Designing a minibinder against an Immunity protein 30 domain

A leucine lay in the middle of this binding site, a hydrophobic side chain set between a glutamate, a serine and nearby prolines on a mostly helical surface. It belonged to the target, an Immunity protein 30 domain-containing protein from Pseudomonadota.

Target sequence: MDATYDHCLADLRREIETGGARPAVIDIAVNDLLEERRERLPSDLLSLLTDSAEYDEDMFSLIHTAETYDDIAYVRALLTVFPQLVSSSPRWASIVLMRVLNNPLTQAEMVVQLRTASAASKDATREMCDRINSVSPEFLSKTVPVTLTASE

The starting binder was a 68-residue miniprotein: MKFKFEGKEYEYNKDMSPEEQYKVFLEALREADGDKEKLKELAEIAYEYSKDNPEFAKQYKELIDYLN

Structure prediction before any mutation:
């Protein structure tokens, strides 16, 4: 069972990194993974986000599938991968965080989980909120609750 | 006009654009270091000086409301 999941995940990773990265191929691979409903899937998909992707559609397919999980599971996965994601792919890290900030229930769950998150997760979150504030002043009232909690 | 936040002195000036005032706010925000009371004080100052820009005033007001 895990071998099948790991094989599908490895194929998806390879397609994103080296294949034609066609949106239709990515969509099929993501759906195959989603059918197994693994607890680890949201973090596995978010970890595949890359600023090097040729097609934004491929990245949104990863994000949308991860977002089908409930907010507790999705936010847990996001905070787990966020330090690496902010470092390696800041554009997609910004997009993912902005999507959370624009969803009041998801944003509230992020505030809850940040209280007990790792220092690395808190630092990555503060860094990305600062970047968002510098570019998008209209997000100020949404980033500050997150920043305050990450600074506790 | 001048104000102090976290022991540093900041200045708003009537010739500053709303964007320039926002940059001063962001610099002071980084110094707030997660302190709600200091952040509320900062947001109230920023709101007072943003009267001529409804877009920025809205953001500062929403922040003040959250901090209450």
């Amino acid at each position: 069972m895990d071998a099948t999941y790991d094989h599908c995940l490895a194929d998806l990773r390879r397609e994103i990194e080296t294949g034609g990265a066609r949106p239709a191929v990515i969509d099929i691979a993501v759906n195959d993974l989603l059918e197994e409903r693994r607890e680890r899937l949201p973090s596995d998909l978010l970890s595949l986000l890359t600023d090097s992707a040729e097609y934004d559609e491929d990245m949104f397919s990863l994000i949308h599938t991860a977002e089908t999980y409930d907010d507790i599971a999705y936010v847990r996965a996001l905070l787990t991968v966020f330090p690496q994601l902010v470092s390696s792919s800041p554009r997609w890290a910004s997009i993912v965080l902005m999507r959370v900030l624009n969803n009041p229930l998801t944003q509230a769950e992020m505030v809850v989980q940040l209280r007990t998150a790792s220092a690395a997760s808190k630092d990555a979150t503060r860094e990305m909120c600062d970047r968002i504030n510098s570019v998008s002043p209209e997000f100020l009232s949404k980033t500050v609750p997150v920043t305050l909690t990450a600074s506790e | 006009m001048k104000f102090k936040f976290e022991g540093k002195e900041y200045e708003y000036n009537k010739d500053m654009s709303p964007e320039e005032q926002y940059k001063v706010f962001l610099e002071a925000l980084r110094e707030a270091d997660g302190d709600k009371e200091k952040l509320k004080e900062l947001a109230e100052i920023a709101y007072e000086y943003s009267k001529d820009n409804p877009e920025f005033a809205k953001q500062y007001k929403e922040l003040i409301d959250y901090l209450n």

That leucine was target L140, and the binder approached it and its neighbours with three helices. A script chose the substitutions, and each mutant was built from, and compared with, the best design so far, here called the incumbent. Every structure, and every verdict on whether binding rose, fell or held, came from computation rather than measurement.

1. The first mutant combined R30K, K36T and Y66F. Binder R30, in helix 1, had formed a salt bridge with target D130 and a hydrogen bond with S134; K36, in helix 2, had rested on target L148, and Y66, in helix 3, on P145. The combination was expected to reduce affinity, and the starting design stayed. K30 held no lasting contact, T36 only grazed L148, and binder Q59 left L140, while F66 still met P145. Losing arginine's polar links was a plausible cost, though no single substitution could be blamed.

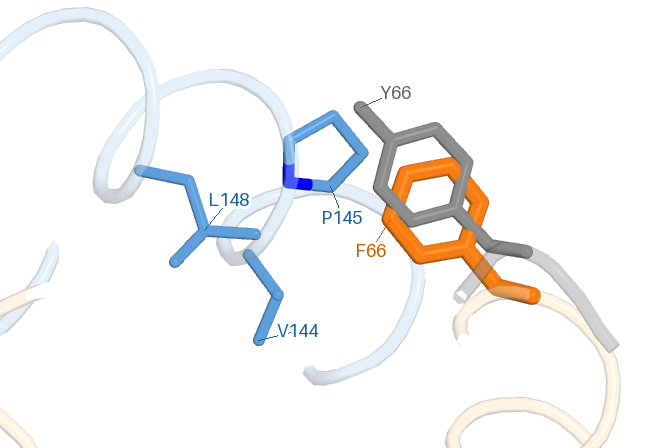
Y66F beside target V144, P145 and L148, with the old side chain gray, the new one orange and the target's residues blue. Only one of the repeated predictions is pictured each time, with dashes for its possible hydrogen bonds; some don't hold up in repeat predictions, and the text doesn't count them.

2. Y60A shortened a helix 3 tyrosine that had lain against target L140. A large reduction in affinity was expected, and the mutant was dropped. It could not be placed reliably on the target. Alanine's methyl group probably left bare the hydrophobic surface that the ring had covered.

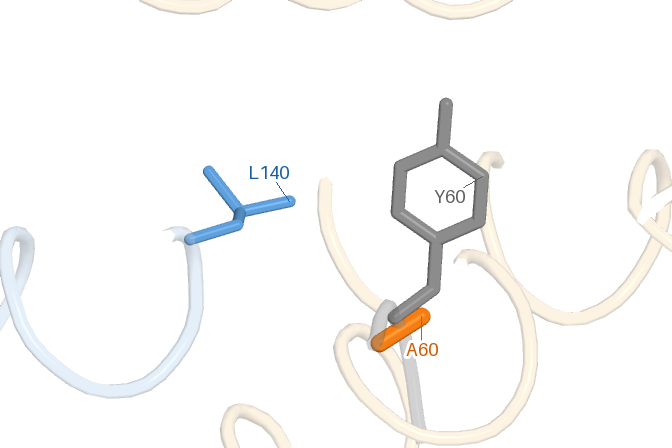
Y60A near target L140.

3. L26M replaced the helix 1 leucine that had leaned on target N133. This was expected to reduce affinity sharply, so leucine stayed. The modelled complex was too uncertain to yield contacts. Methionine is also hydrophobic, but it is unbranched and more flexible, so the position may have depended on leucine's particular shape.

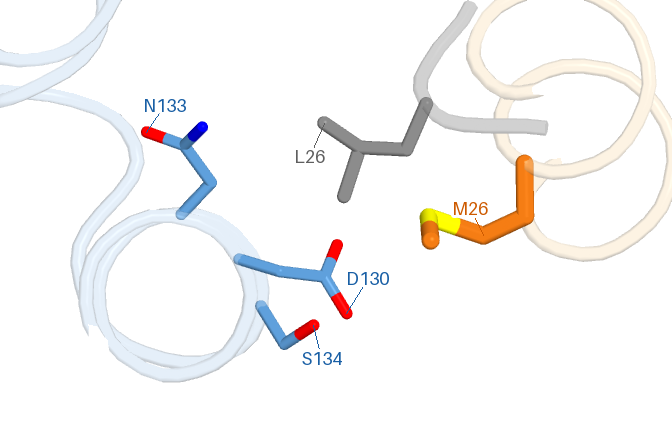
L26M, laid onto the earlier design's pose, with target D130, N133 and S134.

4. L26P put proline in place of the same leucine, the neighbour of target N133. Expected affinity fell steeply, and the incumbent stood. Again no dependable binding arrangement emerged. Besides lacking leucine's shape, proline has no backbone amide hydrogen to donate, and it probably disturbed helix 1.

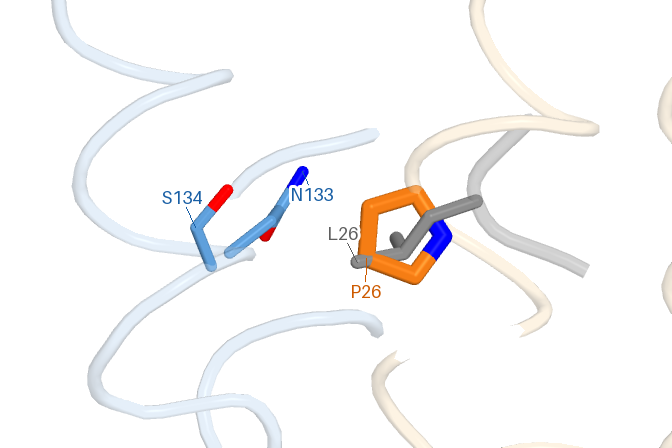
L26P beside target N133 and S134.

5. F25Y added a hydroxyl to a helix 1 ring that had sat against target L140. The substitution was expected to reduce affinity greatly and was not kept. Y25 still touched L140, and binder Q59 even gained a hydrogen bond to the backbone of target E138, so the contacts did not explain the loss. One possibility was that the hydroxyl landed in a tight, nonpolar space without a partner.

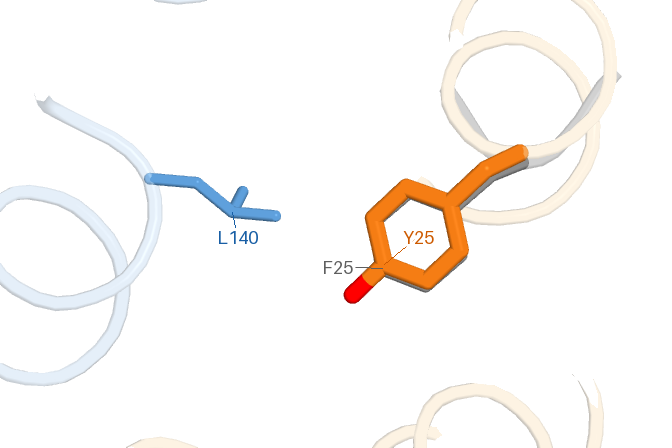
Y25 from the F25Y substitution, shown with the old side chain and target L140.

6. Y22M exchanged a helix 1 tyrosine that had hydrogen-bonded to the backbone of target N133 and covered P137. The mutant was set aside, with affinity expected to be much lower. Its position on the target could not be resolved with confidence. Methionine offered neither a hydroxyl for the backbone nor a flat face for the proline ring, and either absence could have mattered.

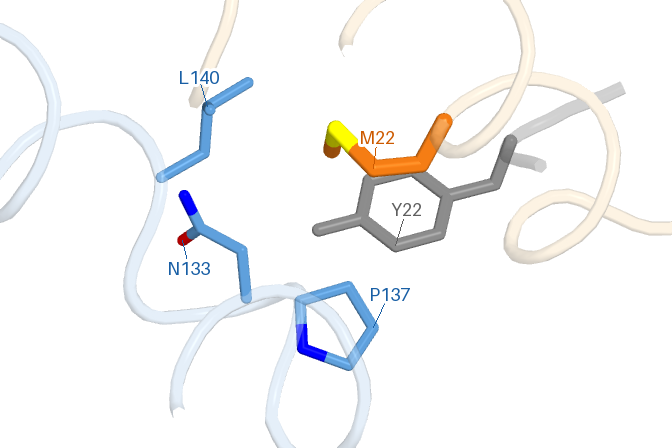
Y22M with target N133, P137 and L140.

7. L39V trimmed a helix 2 leucine that had contacted target L148. It was expected to enhance affinity, and the mutant became the incumbent. V39 merely brushed V144 and L148, but over in helix 3, binder Q59 gained hydrogen bonds to the backbone of target E138 and L140. The smaller side chain may have let the binder settle differently against the site, since valine's own contacts offered little explanation.

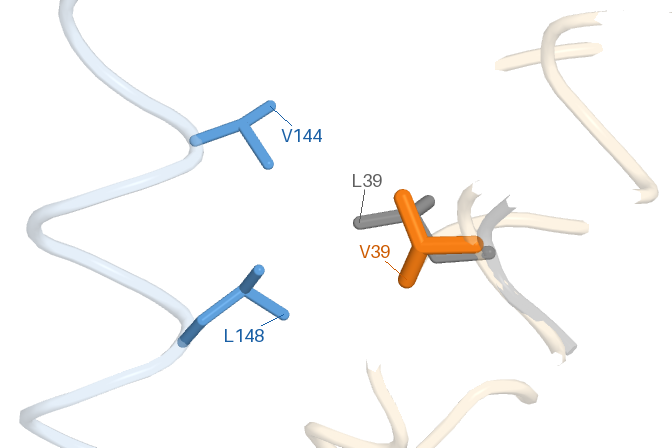
L39V near target V144 and L148.

8. L63I moved the branch point of a helix 3 side chain that had touched target V144. Affinity was expected to rise, and I63 was carried forward alongside V39. The isoleucine reached L140 and S141 as well as V144, and binder K36 picked up a salt bridge with target E152. The two isomers are the same size and similarly hydrophobic, so the benefit probably came from a better match of shape.

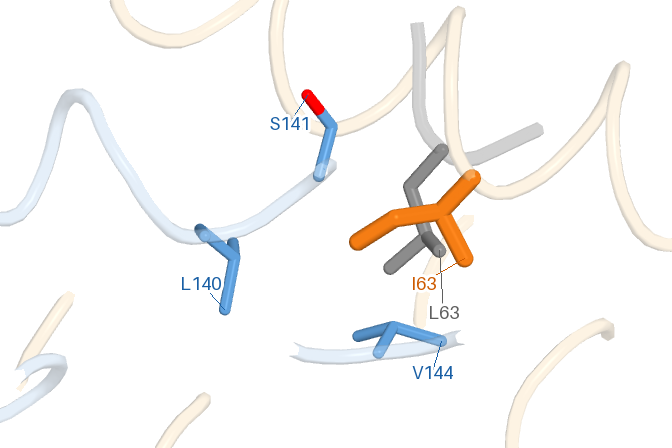
L63I with target L140, S141 and V144.

9. Y22F, F25L and R30I arrived together in helix 1. In the incumbent, Y22 had hydrogen-bonded to the backbone of target N133 and lain against N133, P137 and L140; F25 had met L140, and R30 had engaged D130 and S134. Together they were expected to reduce affinity severely, and none was kept. F22 retained the packing without the hydrogen bond, L25 scarcely reached L140, and I30 touched D130 but could not pair with its charge. Lost polar links and thinner cover for the leucine may all have contributed.

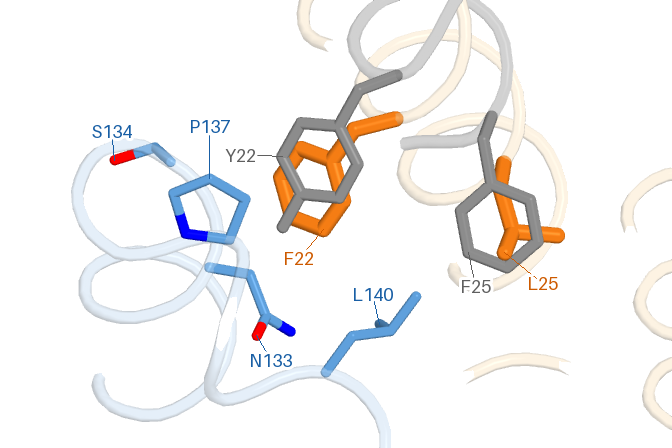
Y22F and F25L with target N133, S134, P137 and L140.

10. Q59R altered a well-connected helix 3 residue. The glutamine had hydrogen-bonded to the backbone of target E138, L140 and S141 and to the S141 side chain, while pressing against E138 and L140. Affinity was expected to stay about the same, and the incumbent kept its place. R59 lay along P137 and E138 without those hydrogen bonds, and binder I63 lost touch with S141. The glutamine's network was apparently worth less than it looked, perhaps because water could satisfy the same polar groups.

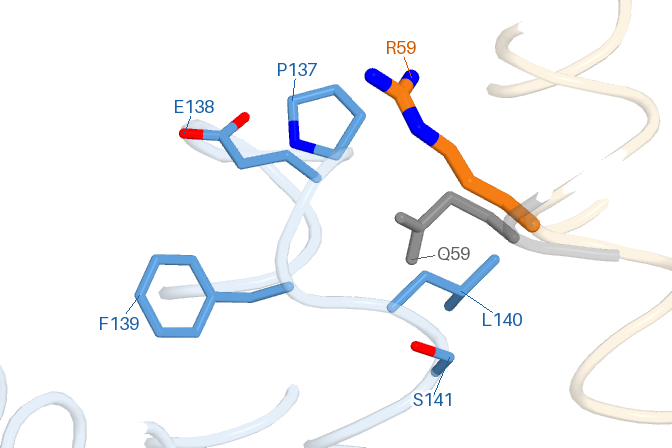
Q59R beside target P137, E138, L140 and S141.

11. Y12F in strand 2, A28G in helix 1 and K38F in helix 2 changed binder residues that had made no persistent contact with the target. The trio was expected to enhance affinity, and all three entered the incumbent. The new residues stayed off the target too, but binder L29 now rested against target V144 and T147. A shift in the binder's internal packing may have brought L29 forward, though the effect could not be assigned to any one substitution.

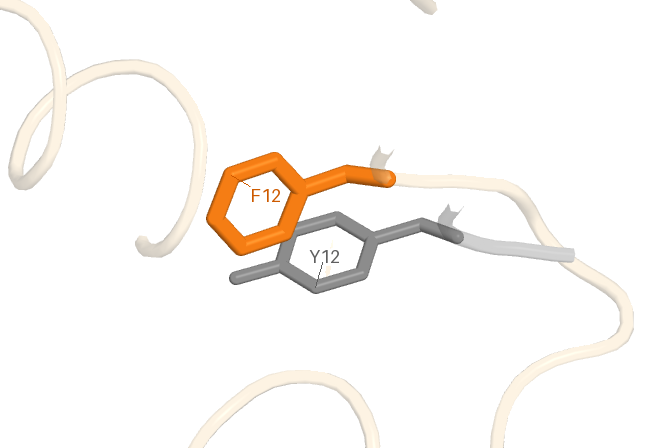
Y12F, with no target residue close enough to be drawn.

12. G34Y placed a large ring on a binder loop, where glycine had only skimmed target L148 and S151. A reduction in affinity was expected, so glycine remained. Y34 hydrogen-bonded to D130 and touched T147, but binder R30 lost its salt bridge with D130, and L29 came away from V144 and T147. The tyrosine seemed to have won its contacts by displacing more useful ones, and the loop may also have needed glycine's backbone freedom.

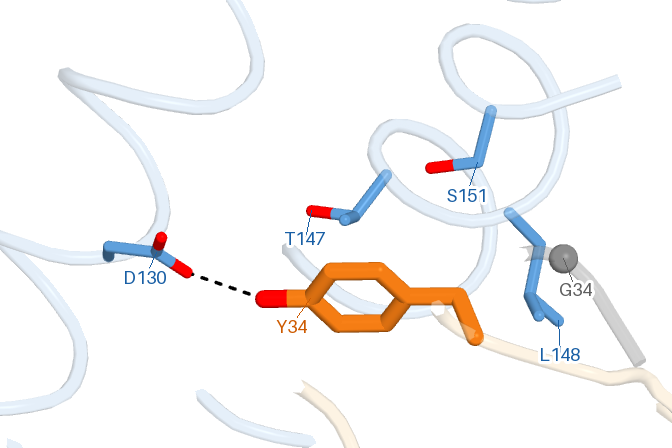
G34Y with target D130, T147, L148 and S151.

13. R30K, G34M and I63K were tried as a set. Binder R30 had touched and paired with target D130, G34 had sat lightly by L148 and S151, and I63 had nestled against L140, S141 and V144. The mutant was expected to reduce affinity drastically and was discarded. No trustworthy model of the complex resulted. A charged lysine facing leucine and valine was an obvious suspect, but the other two positions had also been changed in earlier mutants with lower predicted affinity.

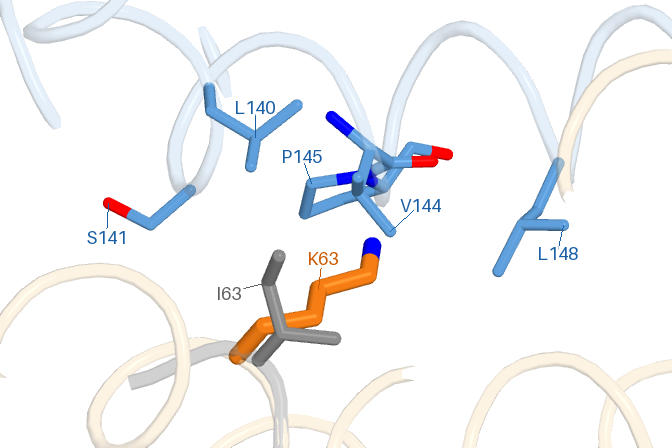
I63K, laid onto the earlier design's pose, with target L140, S141, V144, P145 and L148.

14. Y22W enlarged the helix 1 ring that had bonded to the backbone of target N133 and contacted N133, P137 and L140. Expected affinity went down, leaving the incumbent unchanged. W22 kept P137 and L140 and reached S134, but it let go of N133 altogether. Aromatic bulk alone was apparently not enough, as tryptophan's hydrogen-bond donor sits in a different place from tyrosine's hydroxyl.

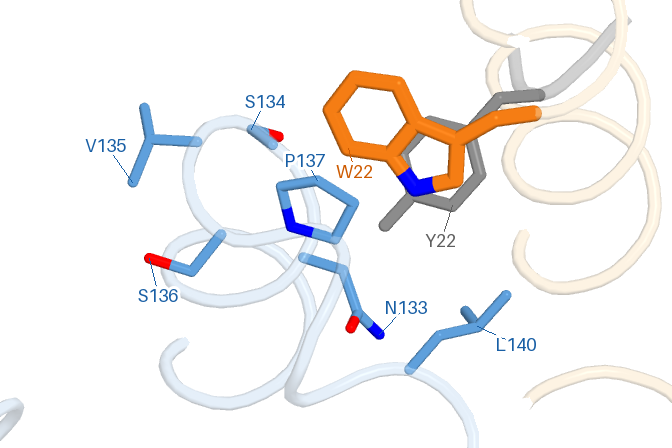
Y22W with target N133, S134, P137 and L140.

15. D33E lengthened an acidic loop residue that had been in faint contact with target S151. It was expected to leave affinity essentially unchanged and was not adopted. E33 made the same marginal contact. At the rim of the interface, an extra methylene with the same charge probably had little to gain or disturb.

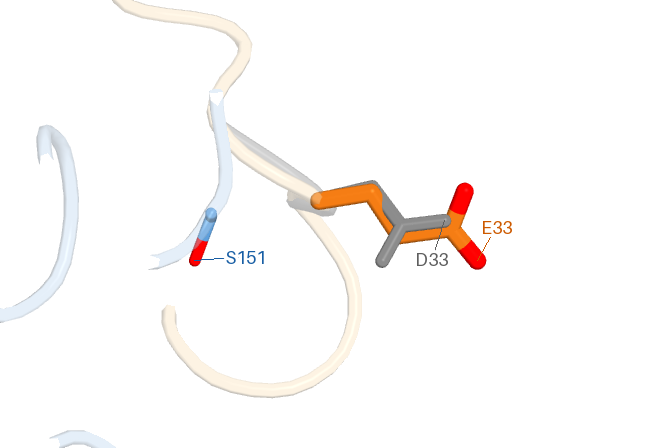
D33E near target S151.

16. F25L, Y60F and I63F changed a cluster of binder residues that had all touched target L140, with I63 also meeting S141 and V144. Affinity was expected to drop substantially, and the incumbent held. The mutant found no well-defined seat on the target. All the new side chains were hydrophobic, which suggested that this cluster needed a specific fit, although their separate effects were unknown.

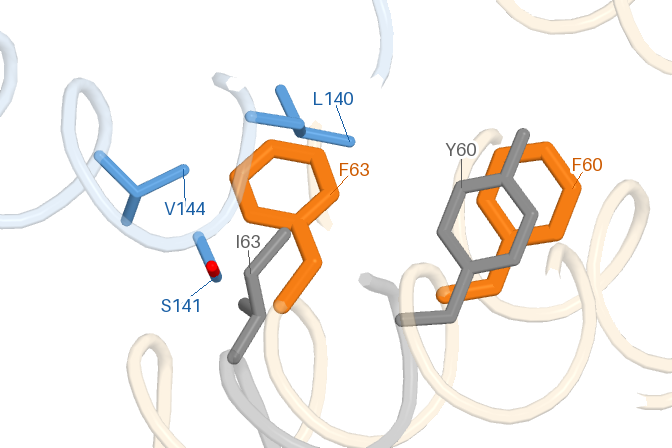
I63F and Y60F with target L140, S141 and V144.

17. Q59E put a negative charge on the helix 3 residue that had hydrogen-bonded along target E138, L140 and S141. Little change in affinity was expected, and glutamine was retained. E59 still lay against E138 and L140 and bonded to both the backbone and side chain of S141, but the other backbone bonds were gone. With arginine and glutamate both tolerated, this position appeared largely indifferent to charge.

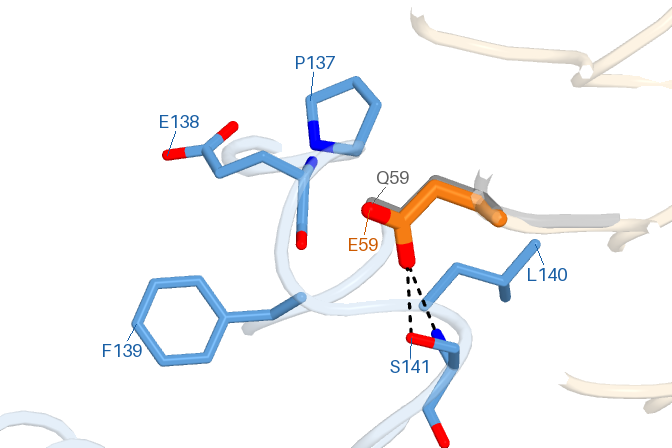
Q59E beside target E138, L140 and S141.

18. Y22A removed the helix 1 ring that had spanned target N133, P137 and L140, along with its hydrogen bond to the N133 backbone. This was expected to reduce affinity, and tyrosine stayed. A22 had no stable hold on the target, and the interface rearranged: binder F25 gained V144, L26 gained L140, L29 traded V144 for L148, and L67 lost L148. That repacking may have cushioned the loss. Like methionine and tryptophan, alanine could not reproduce the pairing of a ring with a well-placed hydroxyl.

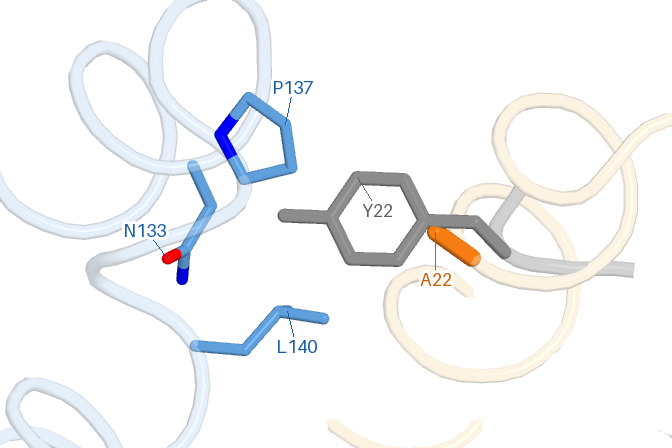
Y22A with target N133, P137 and L140.

The best design overall was the mutant from trial 11, which carried Y12F, A28G, K38F, L39V and L63I. It was expected to enhance affinity greatly over the starting design, and its interface was predicted with confidence.

Final sequence: MKFKFEGKEYEFNKDMSPEEQYKVFLEGLREADGDKEFVKELAEIAYEYSKDNPEFAKQYKEIIDYLN

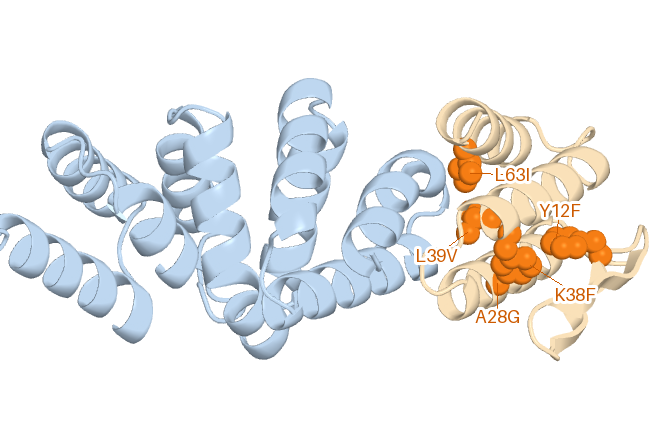
The whole final complex, with the target pale blue, the binder pale orange and the side chains that differ from the start as orange spheres.

For this target, the predictions favored a closely fitted hydrophobic cover over L140 and V144: phenylalanine at binder position 25, tyrosine at 60 and isoleucine at 63. Beside it, they favored tyrosine at 22, its ring on target P137 and L140 and its hydroxyl within reach of the N133 backbone, and leucine at 26 against N133. Arginine at 30 suited target D130, although it was only ever replaced in combination with other changes.

Toward the far end of the site, the preferred design had valine at 39 near target L148, L29 against V144 and T147, and K36 paired with E152. Binder F56, E62, Y66 and L67 completed the interface at P137, S141, P145 and L148, but were never varied alone. Position 59 accepted long polar side chains of either charge, position 33 accepted either acid, and changes away from the interface could also improve predicted affinity.

The predictions argued against replacing Y22, shrinking Y60, adding a hydroxyl at 25, putting methionine or proline at 26, and crowding position 34 with a large ring. Less directly, they disfavored charge at 63 and reshaping several residues around L140 at once. Above all, they favored keeping the fit around that leucine and refining it with small changes of shape.